# A helical minibinder against a Schistosoma nuclear receptor domain

The binder covers a surface made of an N-terminal stretch, a pair of short strands with the turn between them, and the end of a helix running into a loop near the C-terminus. This surface belongs to a nuclear receptor domain-containing protein from Schistosoma, and the sequence used may be just one domain of it. The binder is a helical miniprotein of 87 residues.

Target sequence: PETQSEIDISNIPCRVCGGRSSGFHFGALTCEGCKGFFRRTEGSSNSLVCVGGQNACTITPRSRNACKSCRFRRCLAAGMSKKGRRSCC

Starting binder: PAQILINFKLLLQVILKKYQPSAKSAEREARKIVRKAYKRYKKVSKKHRFSYHEQMLIIFKFIKKELKKRKLYKALKLFEKAVKNNQ

The predicted pose of the binder on its target:
């Protein structure tokens, strides 16, 4: 086993923000930031309100925290989902 | 299941790039594999509605089957490892 046989997935744009992907998370190729965001937000997404009011905010690696509502919408649009279970931890 | 197919195709492209003469060849092979897996999925889904998670598992299984058929055993192992997402 050598480093040459390992997959370098970082060249694939994160399906949510366009940053460097770190893996296949919740069914989609995303970065670590969007993985963590989805995990934290999925149970409380009903309280998210779009900052711009149009549900059309631009999500980039530098701007992804500007609108949590639109970021989460893009997570769902990219196919992210939990297995239908929730962990209290 | 469109997003499931896109996500699996992108992952397969990266994996196959290690074993193909060009990035273009890897993309073409990934597309073929995903298309065949989707064709099998459509047959089993004609009279049964699957949840999104079920669709993902079924398409995953068919992609693995196609990789085995093509004797792409190293790619199969990498694909399984990458998809075994441990959150």

At the outset, binder helix 1 lies across target I7, I12, F24 and L29, with its Q3 and N7 hydrogen bonding to target R15. Helix 3 brings Y52 and H53 up to target G79 and K83, while helix 4 and the binder's tail reach target I7, F24 and F26.

All the structures here are computed, and every change in binding is a prediction rather than a measurement. Each round makes its replacements on the running best and is compared with it.

## The edges of the interface on helices 4 and 1

Round 1 makes L78->W/A82->G, and predicted affinity falls sharply. In binder helix 4, L78 rests against target I7 and A82 just brushes target F24. The variant yields no reliable model of the complex, so there are no new contacts to inspect. Tryptophan may be too bulky beside I7, and glycine tends to loosen a helix, but the two effects cannot be separated.

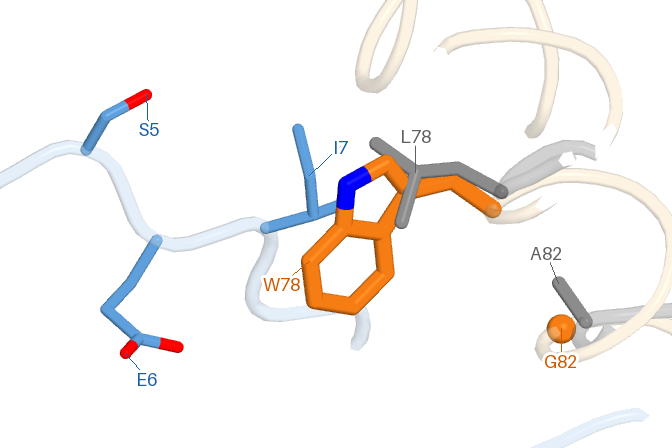
Binder L78->W/A82->G near target S5, E6 and I7, with old side chains in gray, new ones in orange and target residues in blue. Each close-up shows one of several predicted models, with close polar atoms joined by dashes; some don't hold up in repeat predictions, and the text doesn't count them.

With Q3->E/K18->S in round 2, predicted affinity drops steeply. Binder Q3, at the start of helix 1, hydrogen bonds to target R15 and lies against A77, A78 and G79, whereas binder K18 only grazes target Q4, S5 and E6. Glutamate might seem a natural partner for arginine, yet the complex is no longer modelled with confidence. Glutamate cannot donate a hydrogen bond as glutamine can, and serine removes a positive charge near E6, so either could be responsible.

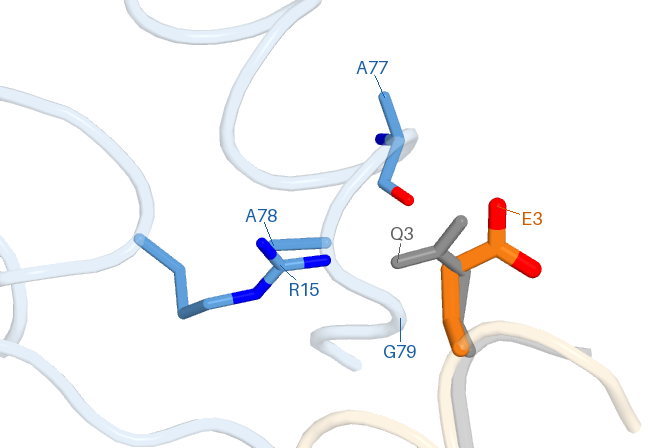
Binder Q3->E beside target R15, A77, A78 and G79.

Round 3 tries V14->H, and predicted affinity falls. Binder V14, farther along helix 1, sits against target I12. Histidine keeps that contact and adds target N11, while binder N7 picks up a hydrogen bond to the backbone of target L29. The additions do not pay off, perhaps because a polar ring suits the isoleucine less well than a compact aliphatic group does.

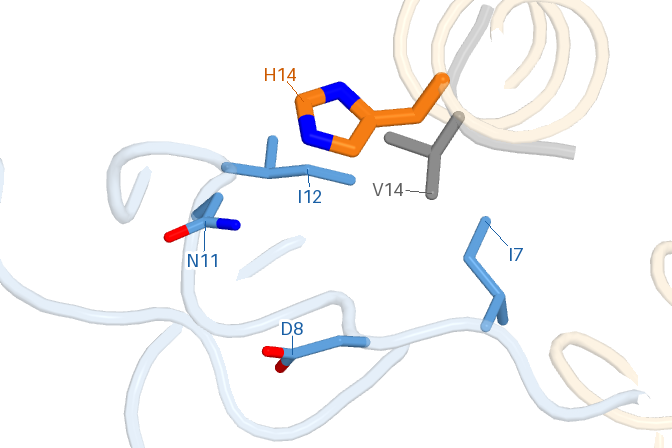
Binder V14->H among target I7, D8, N11 and I12.

## The far end of helix 4

Round 4 introduces N85->S, which leaves predicted affinity essentially unchanged. Neither asparagine nor the shorter serine makes a lasting contact with the target from this position near the end of binder helix 4. The running best is still the starting design.

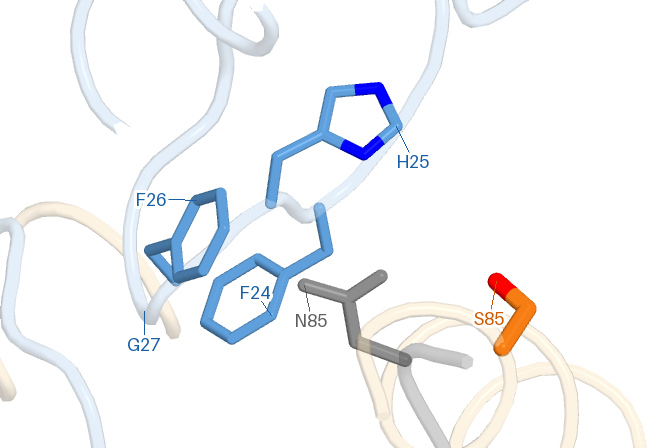
Binder N85->S, shown with target F24, H25, F26 and G27.

Predicted affinity also holds level with N85->K in round 5. Lysine brings reach and a positive charge, but finds no steady partner on the target.

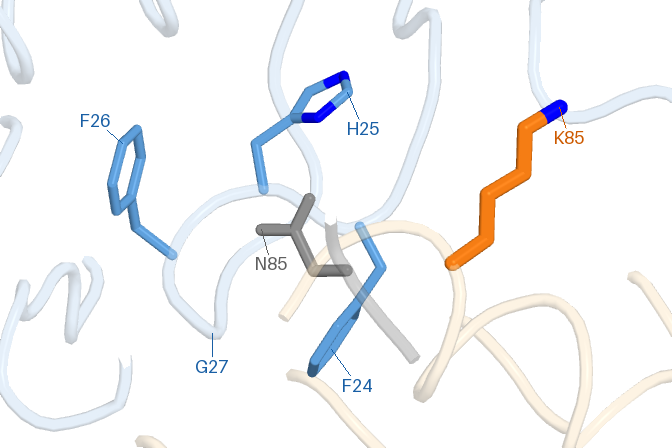
Binder N85->K, shown with target F24, H25, F26 and G27.

Round 6 tests N85->Y, again with no real change in predicted affinity. The aromatic ring does not settle against the target either. Since small, charged and aromatic side chains all behave alike, binder position 85 appears to lie outside the working interface, and none of these replacements is kept.

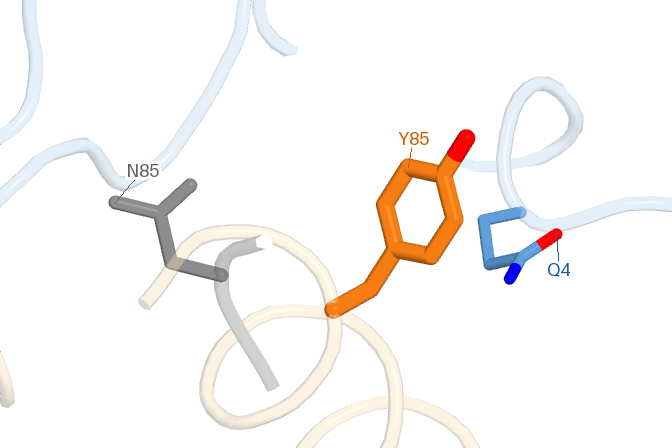
Binder N85->Y with target Q4, the old binder laid onto the new pose.

## The inner face of helix 1

In round 7, L11->M lowers predicted affinity a great deal. Binder L11 makes only light contact with target I9, F24 and L29, and with methionine the binder has no dependable placement. Such light contacts do not explain so large an effect. Possibly the branched leucine fits this hydrophobic spot, or supports the binder's own fold, in a way that a more flexible chain cannot.

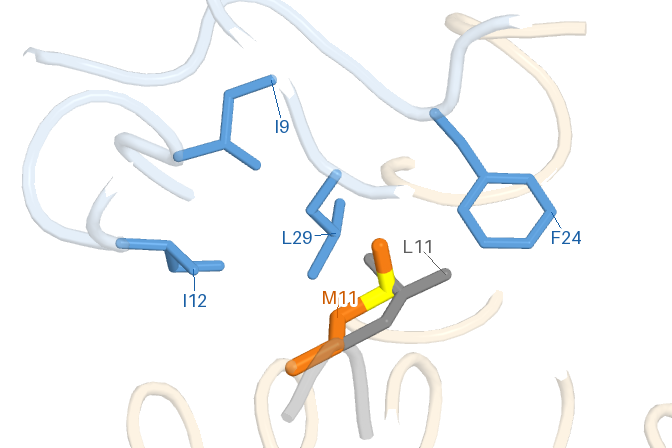
Binder L11->M facing target I9, I12, F24 and L29.

Round 8 combines N7->L/N85->K, and predicted affinity plunges. Binder N7 hydrogen bonds to target R15 and to the backbone of G27 and A78, while nestling against F24 and A28. No trustworthy complex emerges for the variant. Because N85->K alone was neutral, N7->L is the likely cause: leucine is similar in size to asparagine but would leave those polar groups on the target without their partner.

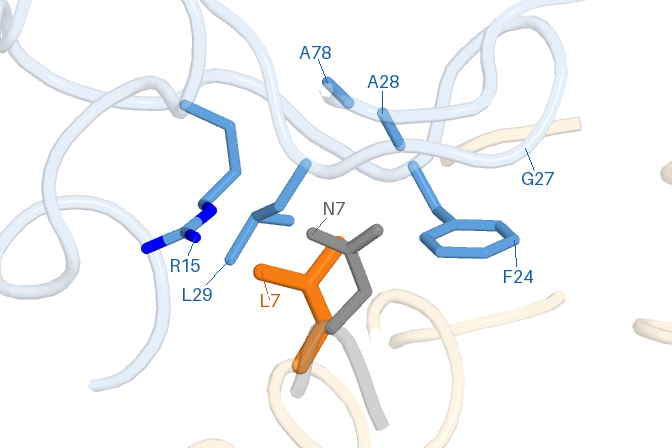
Binder N7->L amid target R15, F24, G27, A28, L29 and A78.

V14->N/S25->A follows in round 9, with a large fall in predicted affinity. Binder V14 has target I12 as its neighbor, while S25, in binder helix 2, has no persistent contact with the target. The new pose is too uncertain to interpret. A polar amide against isoleucine is the more obvious suspect, in keeping with the histidine result, though the replacement at position 25 is not ruled out.

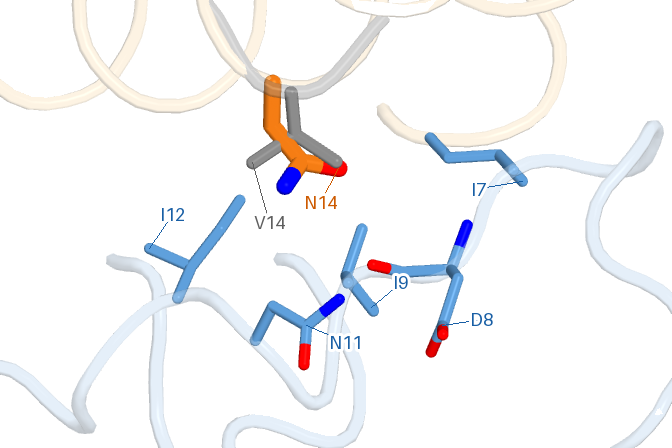
Binder V14->N near target I7, D8, I9, N11 and I12.

## Helix 3 and helix 1 on either side of the site

Round 10 makes H53->Y/K81->R, and predicted affinity rises. In binder helix 3, H53 lies against target K83, and tyrosine extends this contact to K82. In helix 4, K81 has no steady contact, whereas arginine just reaches target E2 and T3. Binder Y52 meanwhile gives up its hydrogen bond to the backbone of target G79.

A larger aromatic ring is a plausible match for the long aliphatic stems of lysines, but the gain belongs to the pair of replacements. Both are carried forward in the new running best.

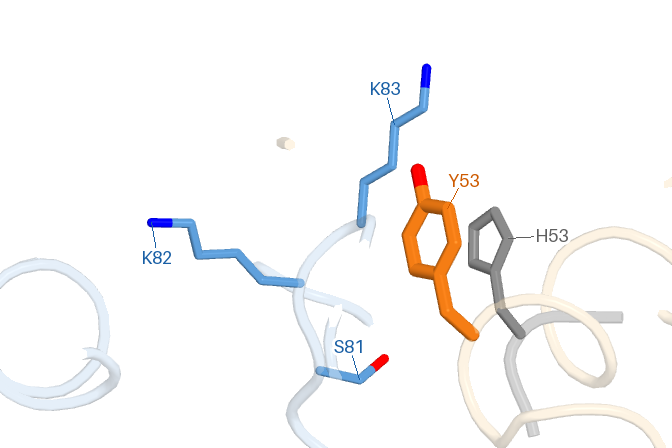
Binder H53->Y against target S81, K82 and K83.

Predicted affinity falls with V14->L/L76->A in round 11. In the running best, binder V14 touches target I7, I9 and I12, and leucine adds D8. Binder position 76, in helix 4, stays clear of the target with either side chain. Binder N7 gains a hydrogen bond to the target L29 backbone but loses contact with G27, and binder L11 comes away from target F24. The larger leucine may be nudging helix 1 out of place, although alanine at 76 could also act through the binder's fold.

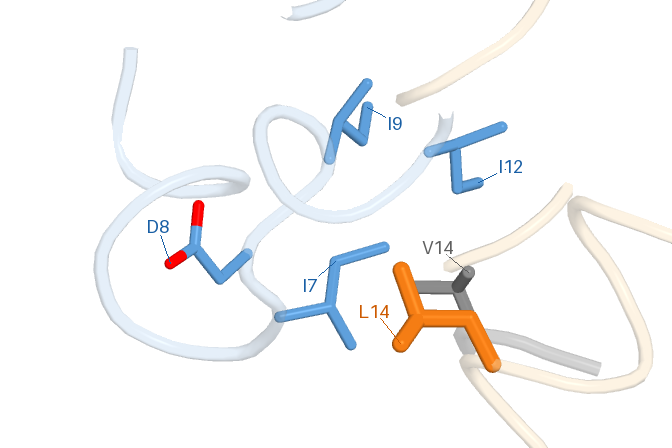
Binder V14->L among target I7, D8, I9 and I12.

Round 12 tries Q3->A, and predicted affinity declines. Alanine still touches target A78 but cannot hydrogen bond to R15. Binder N7 also loses its own bond to R15 and its packing against G27, gaining instead a bond to the backbone of target L29. This suggests that the glutamine helps organize the polar network around the arginine.

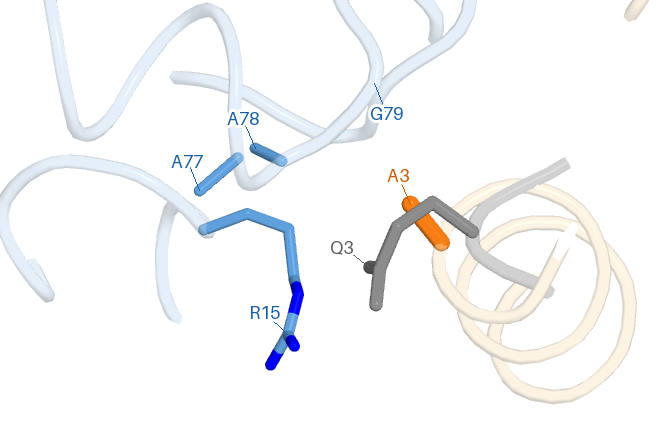
Binder Q3->A beside target R15, A77, A78 and G79.

For Y53->R/R81->K in round 13, the fall in predicted affinity is steep. Binder Y53 lies along target K82 and K83, whereas arginine leaves both and touches G84. Lysine at binder position 81 skims target S5 in place of E2 and T3. Binder Y52 recovers its hydrogen bond to the target G79 backbone, but in helix 1, N7 loses packing against target G27 and L10 against target L29. A positive charge beside the lysines is probably unwelcome, though the return to K81 may contribute.

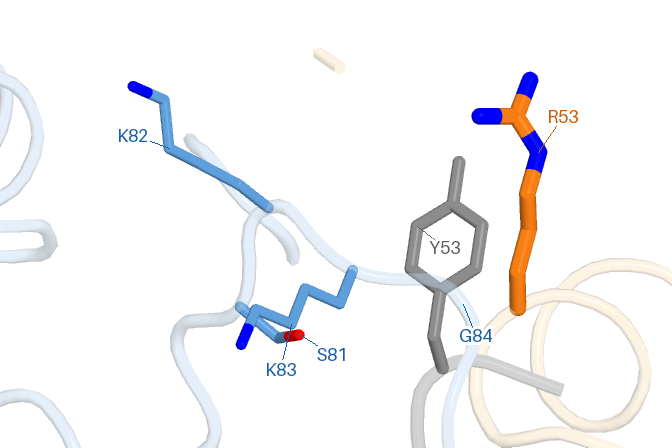
Binder Y53->R near target S81, K82, K83 and G84.

Round 14 pairs L11->P/R81->K, and predicted affinity is much lower. In the running best, binder L11 rests on target F24, while R81 has only a glancing contact with the target's N-terminus. The variant cannot be placed on the target with any certainty. Proline lacks the backbone NH that a helix needs and would probably distort helix 1, making it the likelier cause, although it is not tested alone.

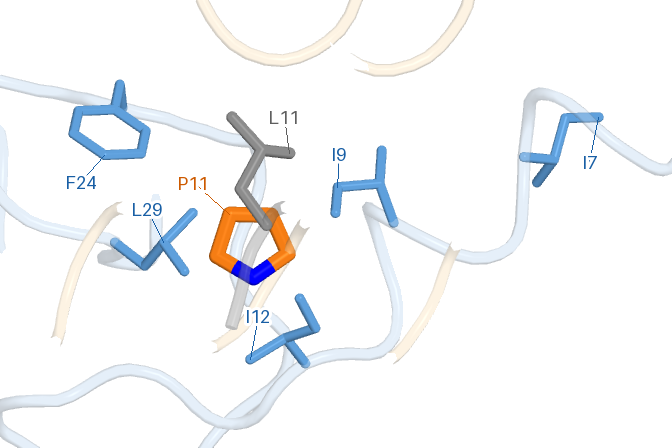
Binder L11->P facing target I7, I9, I12, F24 and L29.

## The target's C-terminal loop and the adjoining arginine

Round 15 makes Y52->T, and predicted affinity rises sharply. Binder Y52 leans on target G79, having already lost its hydrogen bond there, and threonine sits against target S81 instead. Binder Y53 now touches S81 as well as K82 and K83. The contacts change modestly for so large a gain, but one reading is that removing a bulky ring lets helix 3 fit the loop more snugly. This design becomes the running best.

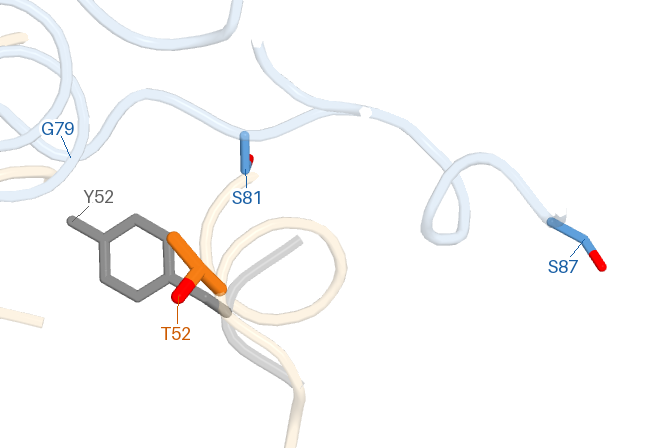
Binder Y52->T, shown with target G79, S81 and S87.

With Q3->M in round 16, predicted affinity goes down. Methionine has roughly the reach of glutamine and keeps the contact with target A78, but the hydrogen bond to target R15 is gone. Taken with the alanine result, this suggests that binder position 3 needs its amide and that filling the space is not enough.

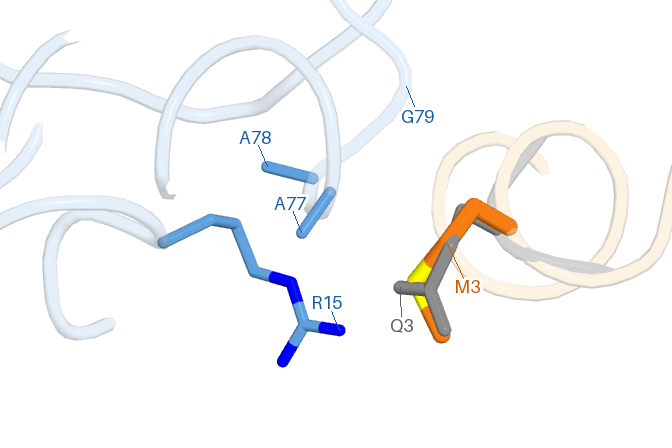
Binder Q3->M beside target R15, A77, A78 and G79.

Round 17 tests Y53->E, and predicted affinity falls a long way. Binder Y53 spans target S81, K82 and K83, while glutamate keeps only K83, and binder T52 loses its contact with S81 too. A negative charge looks attractive next to lysines, yet no salt bridge appears. Since the design with arginine here also fared poorly, the loop seems to favor a broad ring over a charge of either sign.

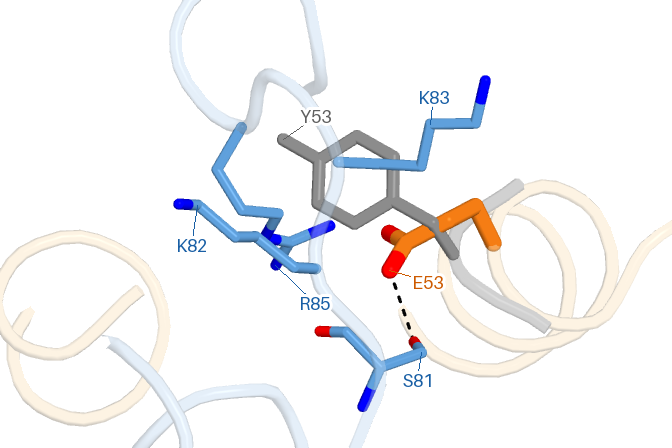
Binder Y53->E near target S81, K82, K83 and R85.

## What this surface asks of a binder

The best design overall is the one from round 15, which differs from the start by Y52->T/H53->Y/K81->R. Its predicted affinity is far higher than the starting design's, and its interface is modelled with confidence.

Final binder: PAQILINFKLLLQVILKKYQPSAKSAEREARKIVRKAYKRYKKVSKKHRFSTYEQMLIIFKFIKKELKKRKLYKALKLFERAVKNNQ

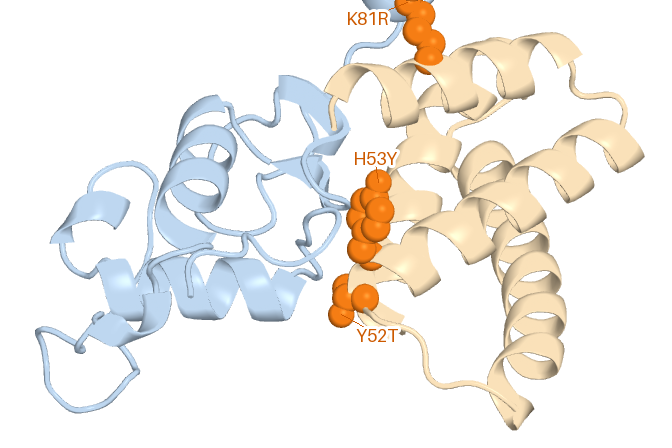
The whole final complex, with the target in pale blue, the binder in pale orange and the side chains that differ from the start as orange spheres.

The predictions favor a polar anchor at the start of binder helix 1, with the amides of Q3 and N7 bonding to target R15 and N7 also engaging the backbone of G27 and A78. Beside it they favor a close hydrophobic fit, with leucine at binder position 11 against target F24 and a compact valine at 14 against target I9 and I12. Binder F8, L10, I15, K18, V83, N86 and Q87 complete this side of the modelled interface, though none was varied alone.

At the target's S81 to K83 loop, the preference is for a small threonine at binder position 52 next to an aromatic tyrosine at 53. Binder R81 is retained without separate evidence of its value, and position 85 accepts every side chain tried.

The predictions argue against nonpolar replacements for binder Q3 or N7, methionine or proline at 11, larger or polar side chains at 14, the bulky tyrosine at 52, and a charge at 53 chosen simply because the target has lysines nearby.